# Design review: a minibinder against a Serinicoccus leucine rich repeat variant

The starting design is a 64-residue, three-helix minibinder that lies against a leucine rich repeat variant from Serinicoccus, mainly along the target's C-terminal half. All structures and binding outcomes here are computed predictions, not measurements.

Target sequence: MSCVTFLTDEQRRRLHLAALDGTPVSTFRSPEVTGSTLRRLRALAQDPRPGIRASAAAHRHAPADLLHTLADDEDTRVRVALARNAWAGPDLLDRLAGDAAAAVRQWVAVHPAAPAQARKRLAQDEDPQVRAVLAMVTSSR

Starting design: MDEKLLYEMLLSYLLMKVKHVDEPIDEVLKEFKKMRKKYEGNPELLKVFDKAEEKFIREMAPYI

In silico complex, binder last:
């Protein structure tokens, strides 16, 4: 098995399927994140259209410093895309748990990687839907 | 609560547990059934849980 540094969801699924049917895994060699990929993501994050910036916020390969920059984005759709990003780290999610928009905080509440300190704050959130979705996804009596 | 939004959140939760946490599919489903039990008195919420679970299973079936 070759060294795996980073895989997309589709590449992970294809690797799993290859293992089941005996296909050599070399056909699913992990694509490395290149400098051109990172340069393109940073350009997308500065596009004047919020839908385009949201695409950068949702990207699996977006580096953490870019995501933290986008957490300051004026458009709530961009910040929701951050909270919905499956690869968002706990520091970013903790920051987004304090977001002014309830929609952002609701998505943080459902995120499996939200850290304990964020969940404590969200449990006392002013928005009843934030509290409700948090209760749904946490283990409690 | 908007049922469409809740469906998207529950489905995203299930998918993120597999994608981000690498939790085995069977364990994700067991946990989800435990979550569902808390709401057995609310048929409208149970329908949303069941729809999200069905979609999740259909997306995971090629990988079982």
């Amino acid at each position: 098995m070759s060294c795996v540094t980073f895989l997309t969801d589709e590449q992970r699924r294809r690797l799993h399927l290859a293992a089941l049917d005996g296909t050599p895994v070399s056909t699913f060699r992990s694509p490395e994140v290149t400098g051109s990929t990172l340069r393109r993501l940073r350009a997308l994050a500065q596009d004047p259209r919020p839908g385009i910036r949201a695409s950068a916020a949702a990207h699996r390969h977006a580096p953490a410093d870019l995501l933290h920059t986008l957490a300051d984005d004026e458009d709530t759709r961009v910040r929701v895309a951050l909270a919905r990003n499956a690869w968002a780290g706990p520091d970013l999610l903790d920051r987004l748990a304090g977001d002014a928009a309830a929609a952002v905080r609701q998505w943080v509440a459902v995120h499996p990687a939200a850290p304990a300190q964020a969940r404590k704050r969200l449990a006392q959130d002013e928005d009843p839907q934030v509290r409700a979705v948090l209760a749904m996804v946490t283990s409690s009596r | 609560m908007d049922e469409k939004l809740l469906y998207e959140m529950l489905l995203s939760y299930l998918l993120m547990k597999v994608k981000h946490v690498d939790e085995p599919i069977d364990e994700v489903l067991k946990e989800f059934k435990k979550m569902r039990k808390k709401y057995e008195g609310n048929p409208e919420l149970l329908k949303v849980f069941d729809k999200a679970e069905e979609k999740f299973i259909r997306e995971m079936a090629p990988y079982i």

Binder helix 1 supplies most of the interface. Its L5, E8, M9 and S12 surround target W107, while Y13, M16 and K17 gather around target P112, and H20 reaches target A86. Binder L6, Y39 and L45 share target M136. From helix 2, M35 touches target V137 and K38 hydrogen bonds to the backbone of target A135.

## K17N

In our computational screen, K17N is predicted to weaken binding sharply. Binder K17, in helix 1, rests against target P112, and with asparagine there the binder can no longer be placed reliably. Lysine's long methylene chain may give the proline ring a nonpolar partner that a short amide cannot replace. The starting design remains the current lead.

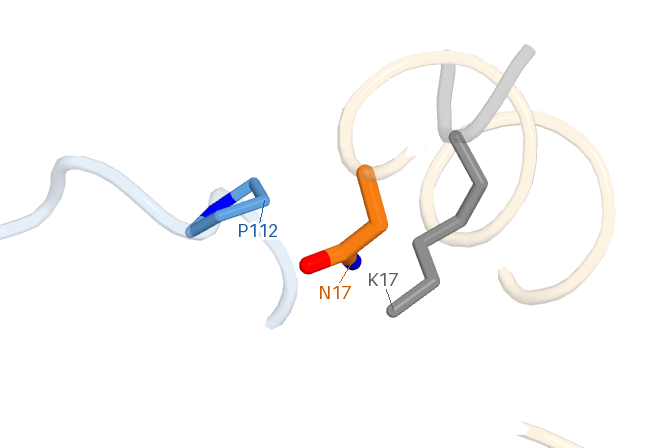
K17N beside target P112, with the old side chain in gray, the new one in orange and the target in blue. The close-ups each come from a single predicted structure, whose polar contacts are dashed; only those that persist from model to model count as bonds in the text.

## M1Q/D22E/L45A

Against the target, M1Q/D22E/L45A makes for a much worse predicted binder. Beforehand, M1 touches target Q129 and V133, L45 in helix 3 meets target M136, and loop residue D22 has no lasting contact. The mutant has no dependable binding position and is dropped. Lost hydrophobic packing is a plausible cause, though no single mutation can be blamed.

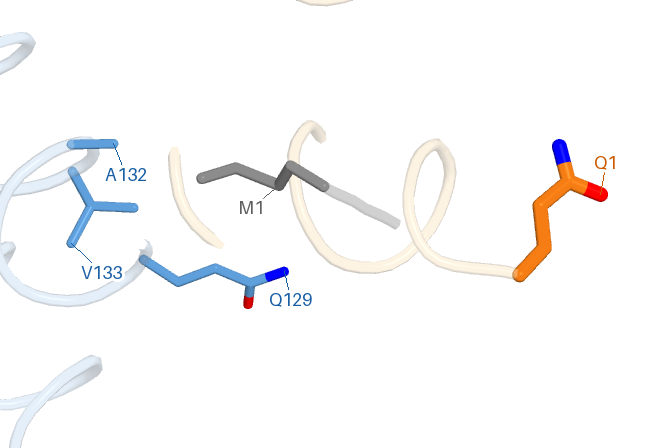
M1Q, overlaid on the earlier design's pose, near target Q129, A132 and V133.

## Y13F

For Y13F, the predicted binding verdict is neutral. Y13 in helix 1 lies against target V110, P112 and V137; phenylalanine keeps the latter two as the binder shifts. This suggests that the aromatic ring does most of the work on this nonpolar patch in the starting design. The current lead keeps tyrosine.

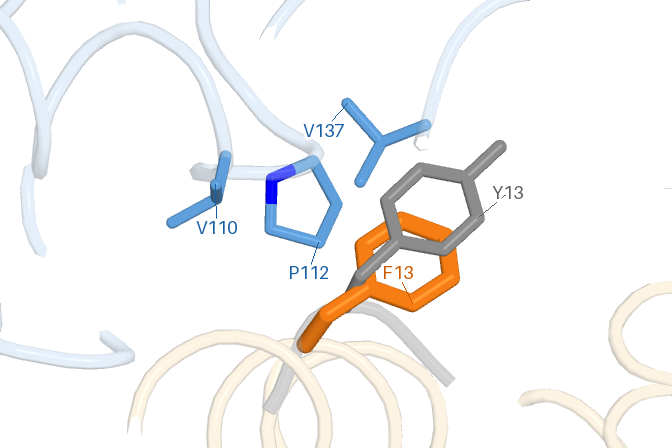
Y13F with target V110, P112 and V137.

## L6Q/E8L

L6Q/E8L is expected to leave the binder holding the target less tightly. Both helix 1 positions keep their partners, target M136 and W107 respectively. The binder moves, however: L5 leaves target W107, L10 reaches target M136, and Y39 bonds to the backbone of target A135. Polar glutamine may suit the methionine less well than leucine does, but its effect is not isolated. Neither mutation is kept.

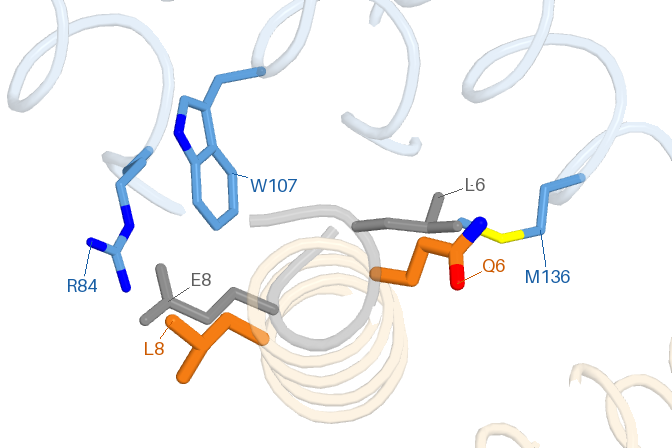
L6Q/E8L with target R84, W107 and M136.

## E8L

Owing to E8L alone, the modelled complex weakens. Leucine still touches target W107, in a shifted pose, so the contacts offer no clear explanation. Glutamate's charge may be useful near target R84, although no salt bridge is seen. The starting design stays in place.

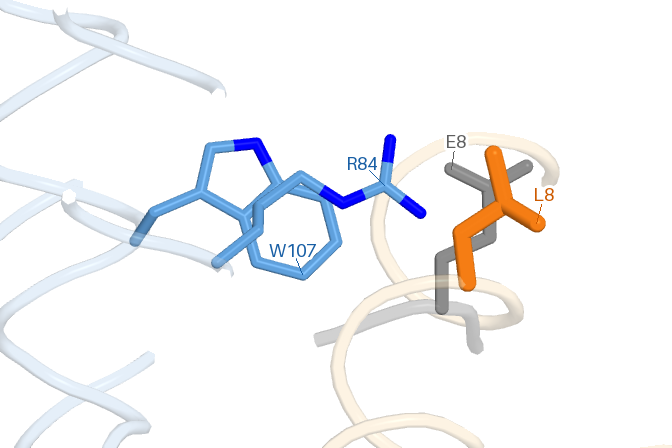
E8L near target R84 and W107.

## M1S/M16H/Y63E

Our computational screen predicts that M1S/M16H/Y63E greatly weakens binding. All three original residues touch the target: M1 at target Q129 and V133, M16 at target A86, H111 and P112, and Y63, in the binder's tail, at target R13, H16 and L17. The mutant finds no convincing placement and is discarded. Each replacement is more polar, so lost nonpolar contact may be responsible.

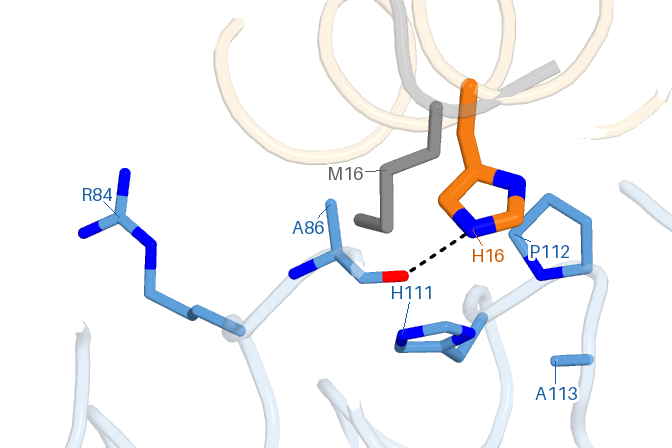
M16H among target R84, A86, H111, P112 and A113.

## K19R/D22G

Against the target, K19R/D22G makes for a better predicted binder. Neither position 19, late in helix 1, nor position 22, in the following loop, touches the target steadily before or after, so direct contacts do not explain the gain. Glycine might ease the turn out of the helix, or arginine might improve local electrostatics. Both mutations are carried forward in the current lead.

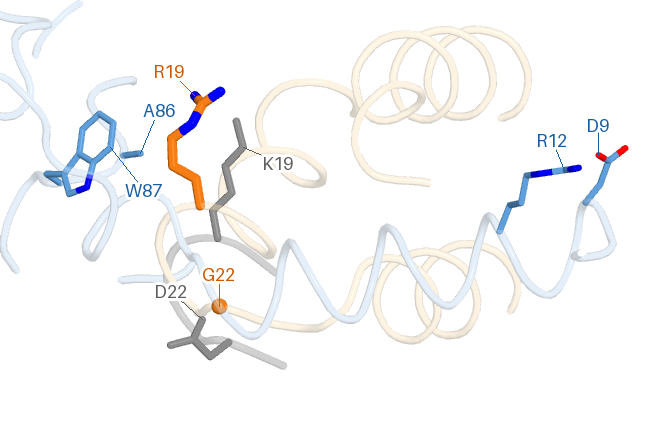
K19R/D22G with target D9, R12, A86 and W87.

## L5I/P24V

Looking at L5I/P24V, the computed verdict is strongly unfavorable. Binder L5 leans on target W107, whereas loop residue P24 has no stable target partner. The mutant cannot be positioned with confidence. Beta-branched isoleucine may fit helix 1 poorly, and removing proline may loosen the loop. The current lead is unchanged.

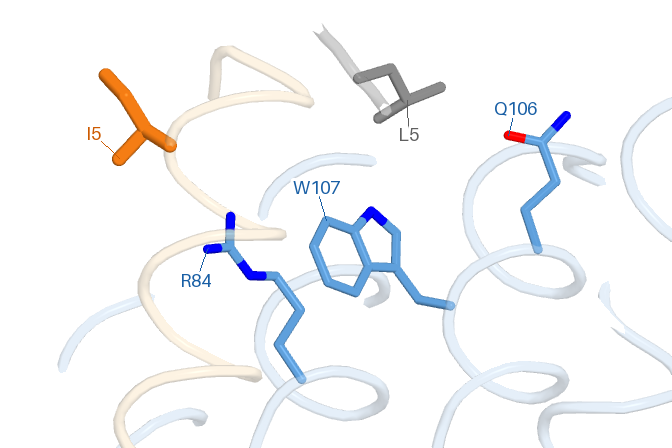
L5I, superposed on the earlier design's pose, near target R84, Q106 and W107.

## M1L/H20S/I64M

M1L/H20S/I64M is expected to leave the binder gripping the target more tightly. L1 keeps methionine's contacts with target Q129 and V133. S20, near the end of helix 1, preserves the hydrogen bond to the backbone of target A86 but gives up histidine's packing against target A86 and A113. Binder position 64 stays out of steady contact. No new interaction accounts for the gain, and all three mutations enter the current lead together.

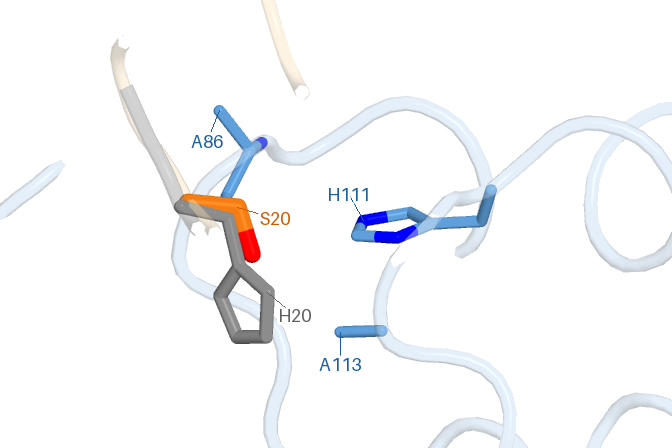
H20S near target A86, H111 and A113, with the old binder overlaid on the new pose.

## M9L/M35I

Owing to M9L/M35I, the predicted complex weakens severely. L9 retains target Q106, W107 and V110 and adds V133, but in helix 2, I35 only grazes target M136 and V137, where methionine rested against V137. As the binder shifts, Y13 trades target P112 for V110, and L45 replaces F49 against target M136. Branched side chains may fit these sites less easily than flexible methionine. The mutant is set aside.

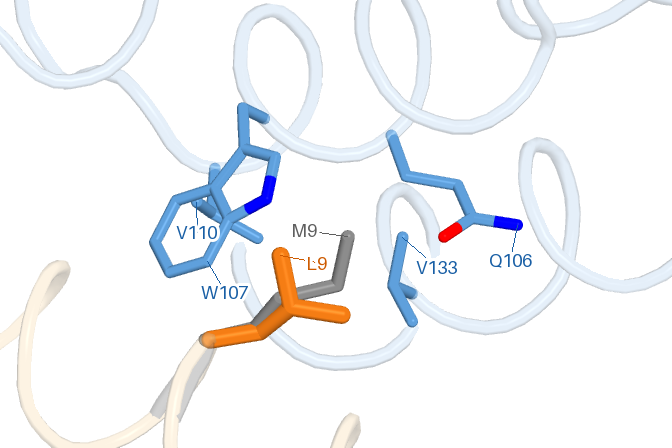
M9L with target Q106, W107, V110 and V133, the old binder superposed on the new pose.

## L6T

In our computational screen, L6T is predicted to leave binding about the same. Threonine keeps this helix 1 position against target M136 and adds a hydrogen bond to target Q129. In the shifted pose, binder L5 and the D2 backbone also engage that glutamine, while L1 lets go of it. The added polar contacts bring no clear benefit, perhaps because they replace bonds to water. L6 stays.

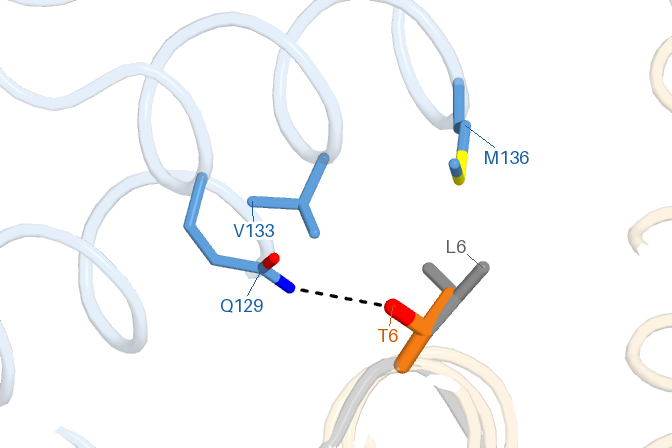
L6T near target Q129, V133 and M136, with the old binder placed on the new pose.

## K38F/F49V

Against the target, K38F/F49V makes for a far worse modelled binder. K38 in helix 2 hydrogen bonds to target S139 and the A135 backbone; phenylalanine still touches the serine but can form neither bond. In helix 3, V49 loses the contact F49 made with target M136, and the displaced binder's M35 leaves target V137. Either the polar or the hydrophobic loss could matter, and neither mutation is retained.

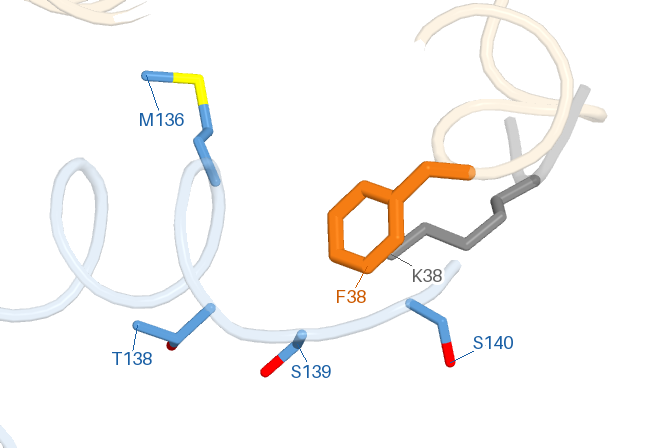
K38F with target M136, T138, S139 and S140, the old binder overlaid on the new pose.

## L1I/F49G

For L1I/F49G, the predicted verdict is heavily unfavorable. At the binder's N-terminus, I1 gains a backbone hydrogen bond to target Q129 but loses target V133. G49 has no side chain to offer target M136, the pose changes, and M9 slips off target V110. Both mutants that shrink F49 fare badly, suggesting that its ring supports the interface or the fold, though neither tests it alone. The current lead stands.

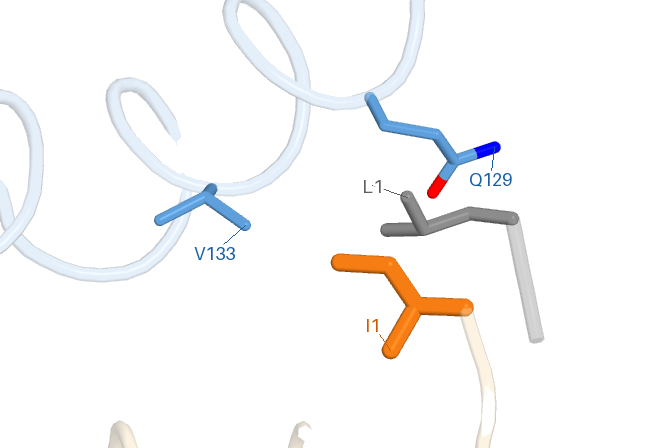
L1I beside target Q129 and V133.

## M9L

On its own, M9L is expected to leave the binder attached far less tightly. Leucine keeps target W107 and V110 but loses Q106, and new contacts from binder Y13 to target V110 and binder L45 to target M136 do not compensate. M9L/M35I fares badly even with Q106 in reach, so the likelier explanation is that unbranched methionine fits beside the tryptophan better. M9 is retained.

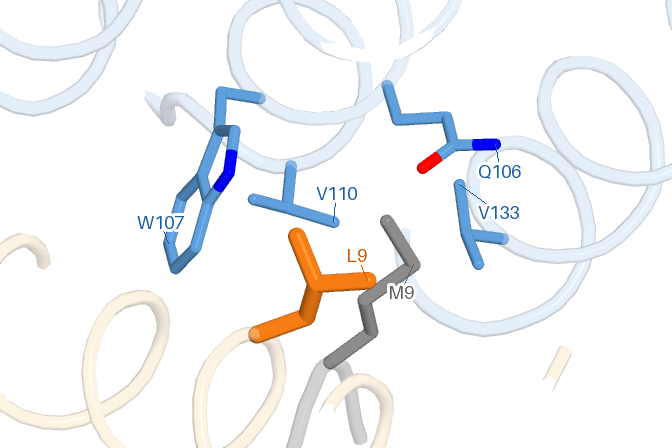
M9L among target Q106, W107, V110 and V133.

## D2N

With D2N, the computed complex holds about as well as before. Neither side chain makes a lasting target contact from the binder's N-terminal loop, although M16 now touches target R84. The charge at position 2 appears to matter little, and the current lead keeps aspartate.

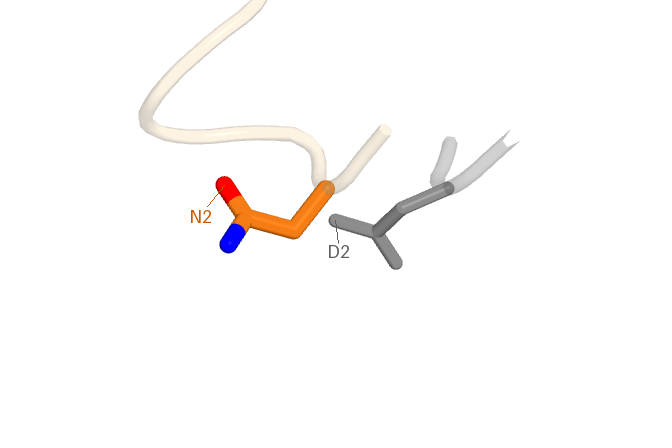
D2N, with no target residue near enough to draw.

## M35N

In our computational screen, M35N is predicted to strengthen binding. This helix 2 position exchanges packing against target V137 for a hydrogen bond to the backbone of target M136. The binder resettles so that Y13 touches target V110 and bonds to the backbone of target V137, while E31 bonds to target S139. The target's last helix ends here, and helix ends expose backbone groups that plausibly suit a small polar partner. This mutant becomes the current lead.

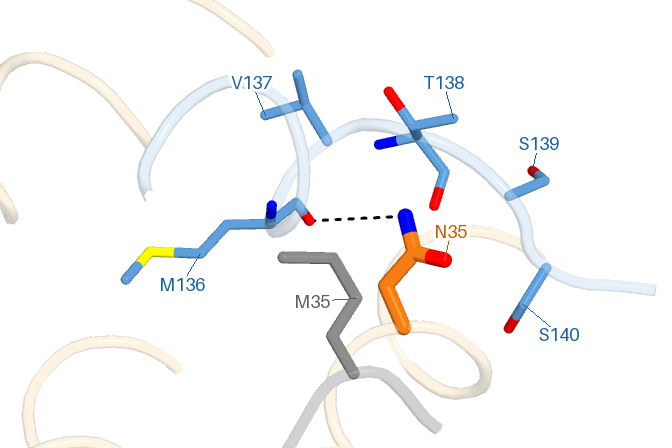
M35N alongside target M136, V137, T138, S139 and S140.

## Y13W/M16Q/N35S

Against the target, Y13W/M16Q/N35S makes for a worse predicted binder. W13 keeps target P112 and V137 but loses target V110 and tyrosine's hydrogen bond. Q16 preserves methionine's packing and adds bonds to target H111 and the R84 backbone. S35 still bonds to the backbone of target M136, but the binder moves and E31 parts from target S139. Disruption around the target's tail may outweigh the new bonds, though the three effects cannot be separated. The mutant is not kept.

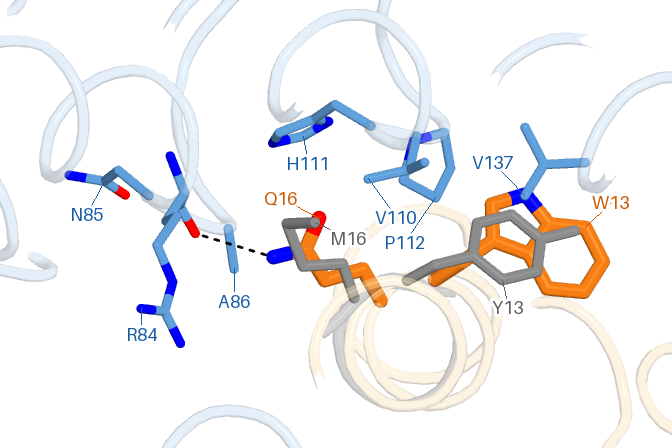
Y13W/M16Q with target R84, A86, V110, H111, P112 and V137.

## The final design: M1L/K19R/H20S/D22G/M35N/I64M

The best design combines K19R/D22G, M1L/H20S/I64M and M35N. It is predicted to bind far better than the start, with a confidently modelled interface.

Final sequence: LDEKLLYEMLLSYLLMKVRSVGEPIDEVLKEFKKNRKKYEGNPELLKVFDKAEEKFIREMAPYM

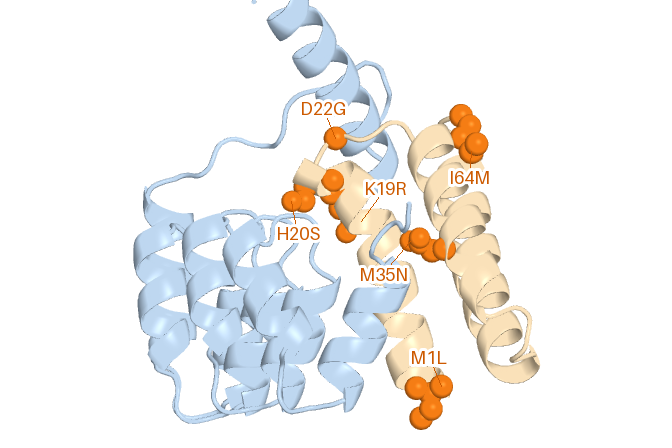
The final complex, with the target in pale blue, the binder in pale orange and side chains changed from the start as orange spheres.

## What this target wants

The predictions favor a helix laid across target W107, V110 and P112. On the binder, single mutations support glutamate at 8, methionine at 9 and lysine at 17. Position 13 suits an aromatic ring: phenylalanine is tolerated in the starting design, but tyrosine also supplies a hydrogen bond in the final pose. Binder L5 and M16 extend this surface, while L6, Y39, L45 and F49 provide hydrophobic cover for target M136.

Where the target's last helix gives way to its tail, the predictions favor polar partners: asparagine at binder position 35, accompanied by E31 and K38. Binder L1, R19, S20, G22 and M64 are favored only as members of their groups.

The predictions argue against leucine at binder positions 8 or 9 and asparagine at 17. Less directly, they disfavor shrinking F49 or removing K38's hydrogen bonds. Extra contacts alone are a poor guide, since several mutants gain them with no improvement in predicted binding.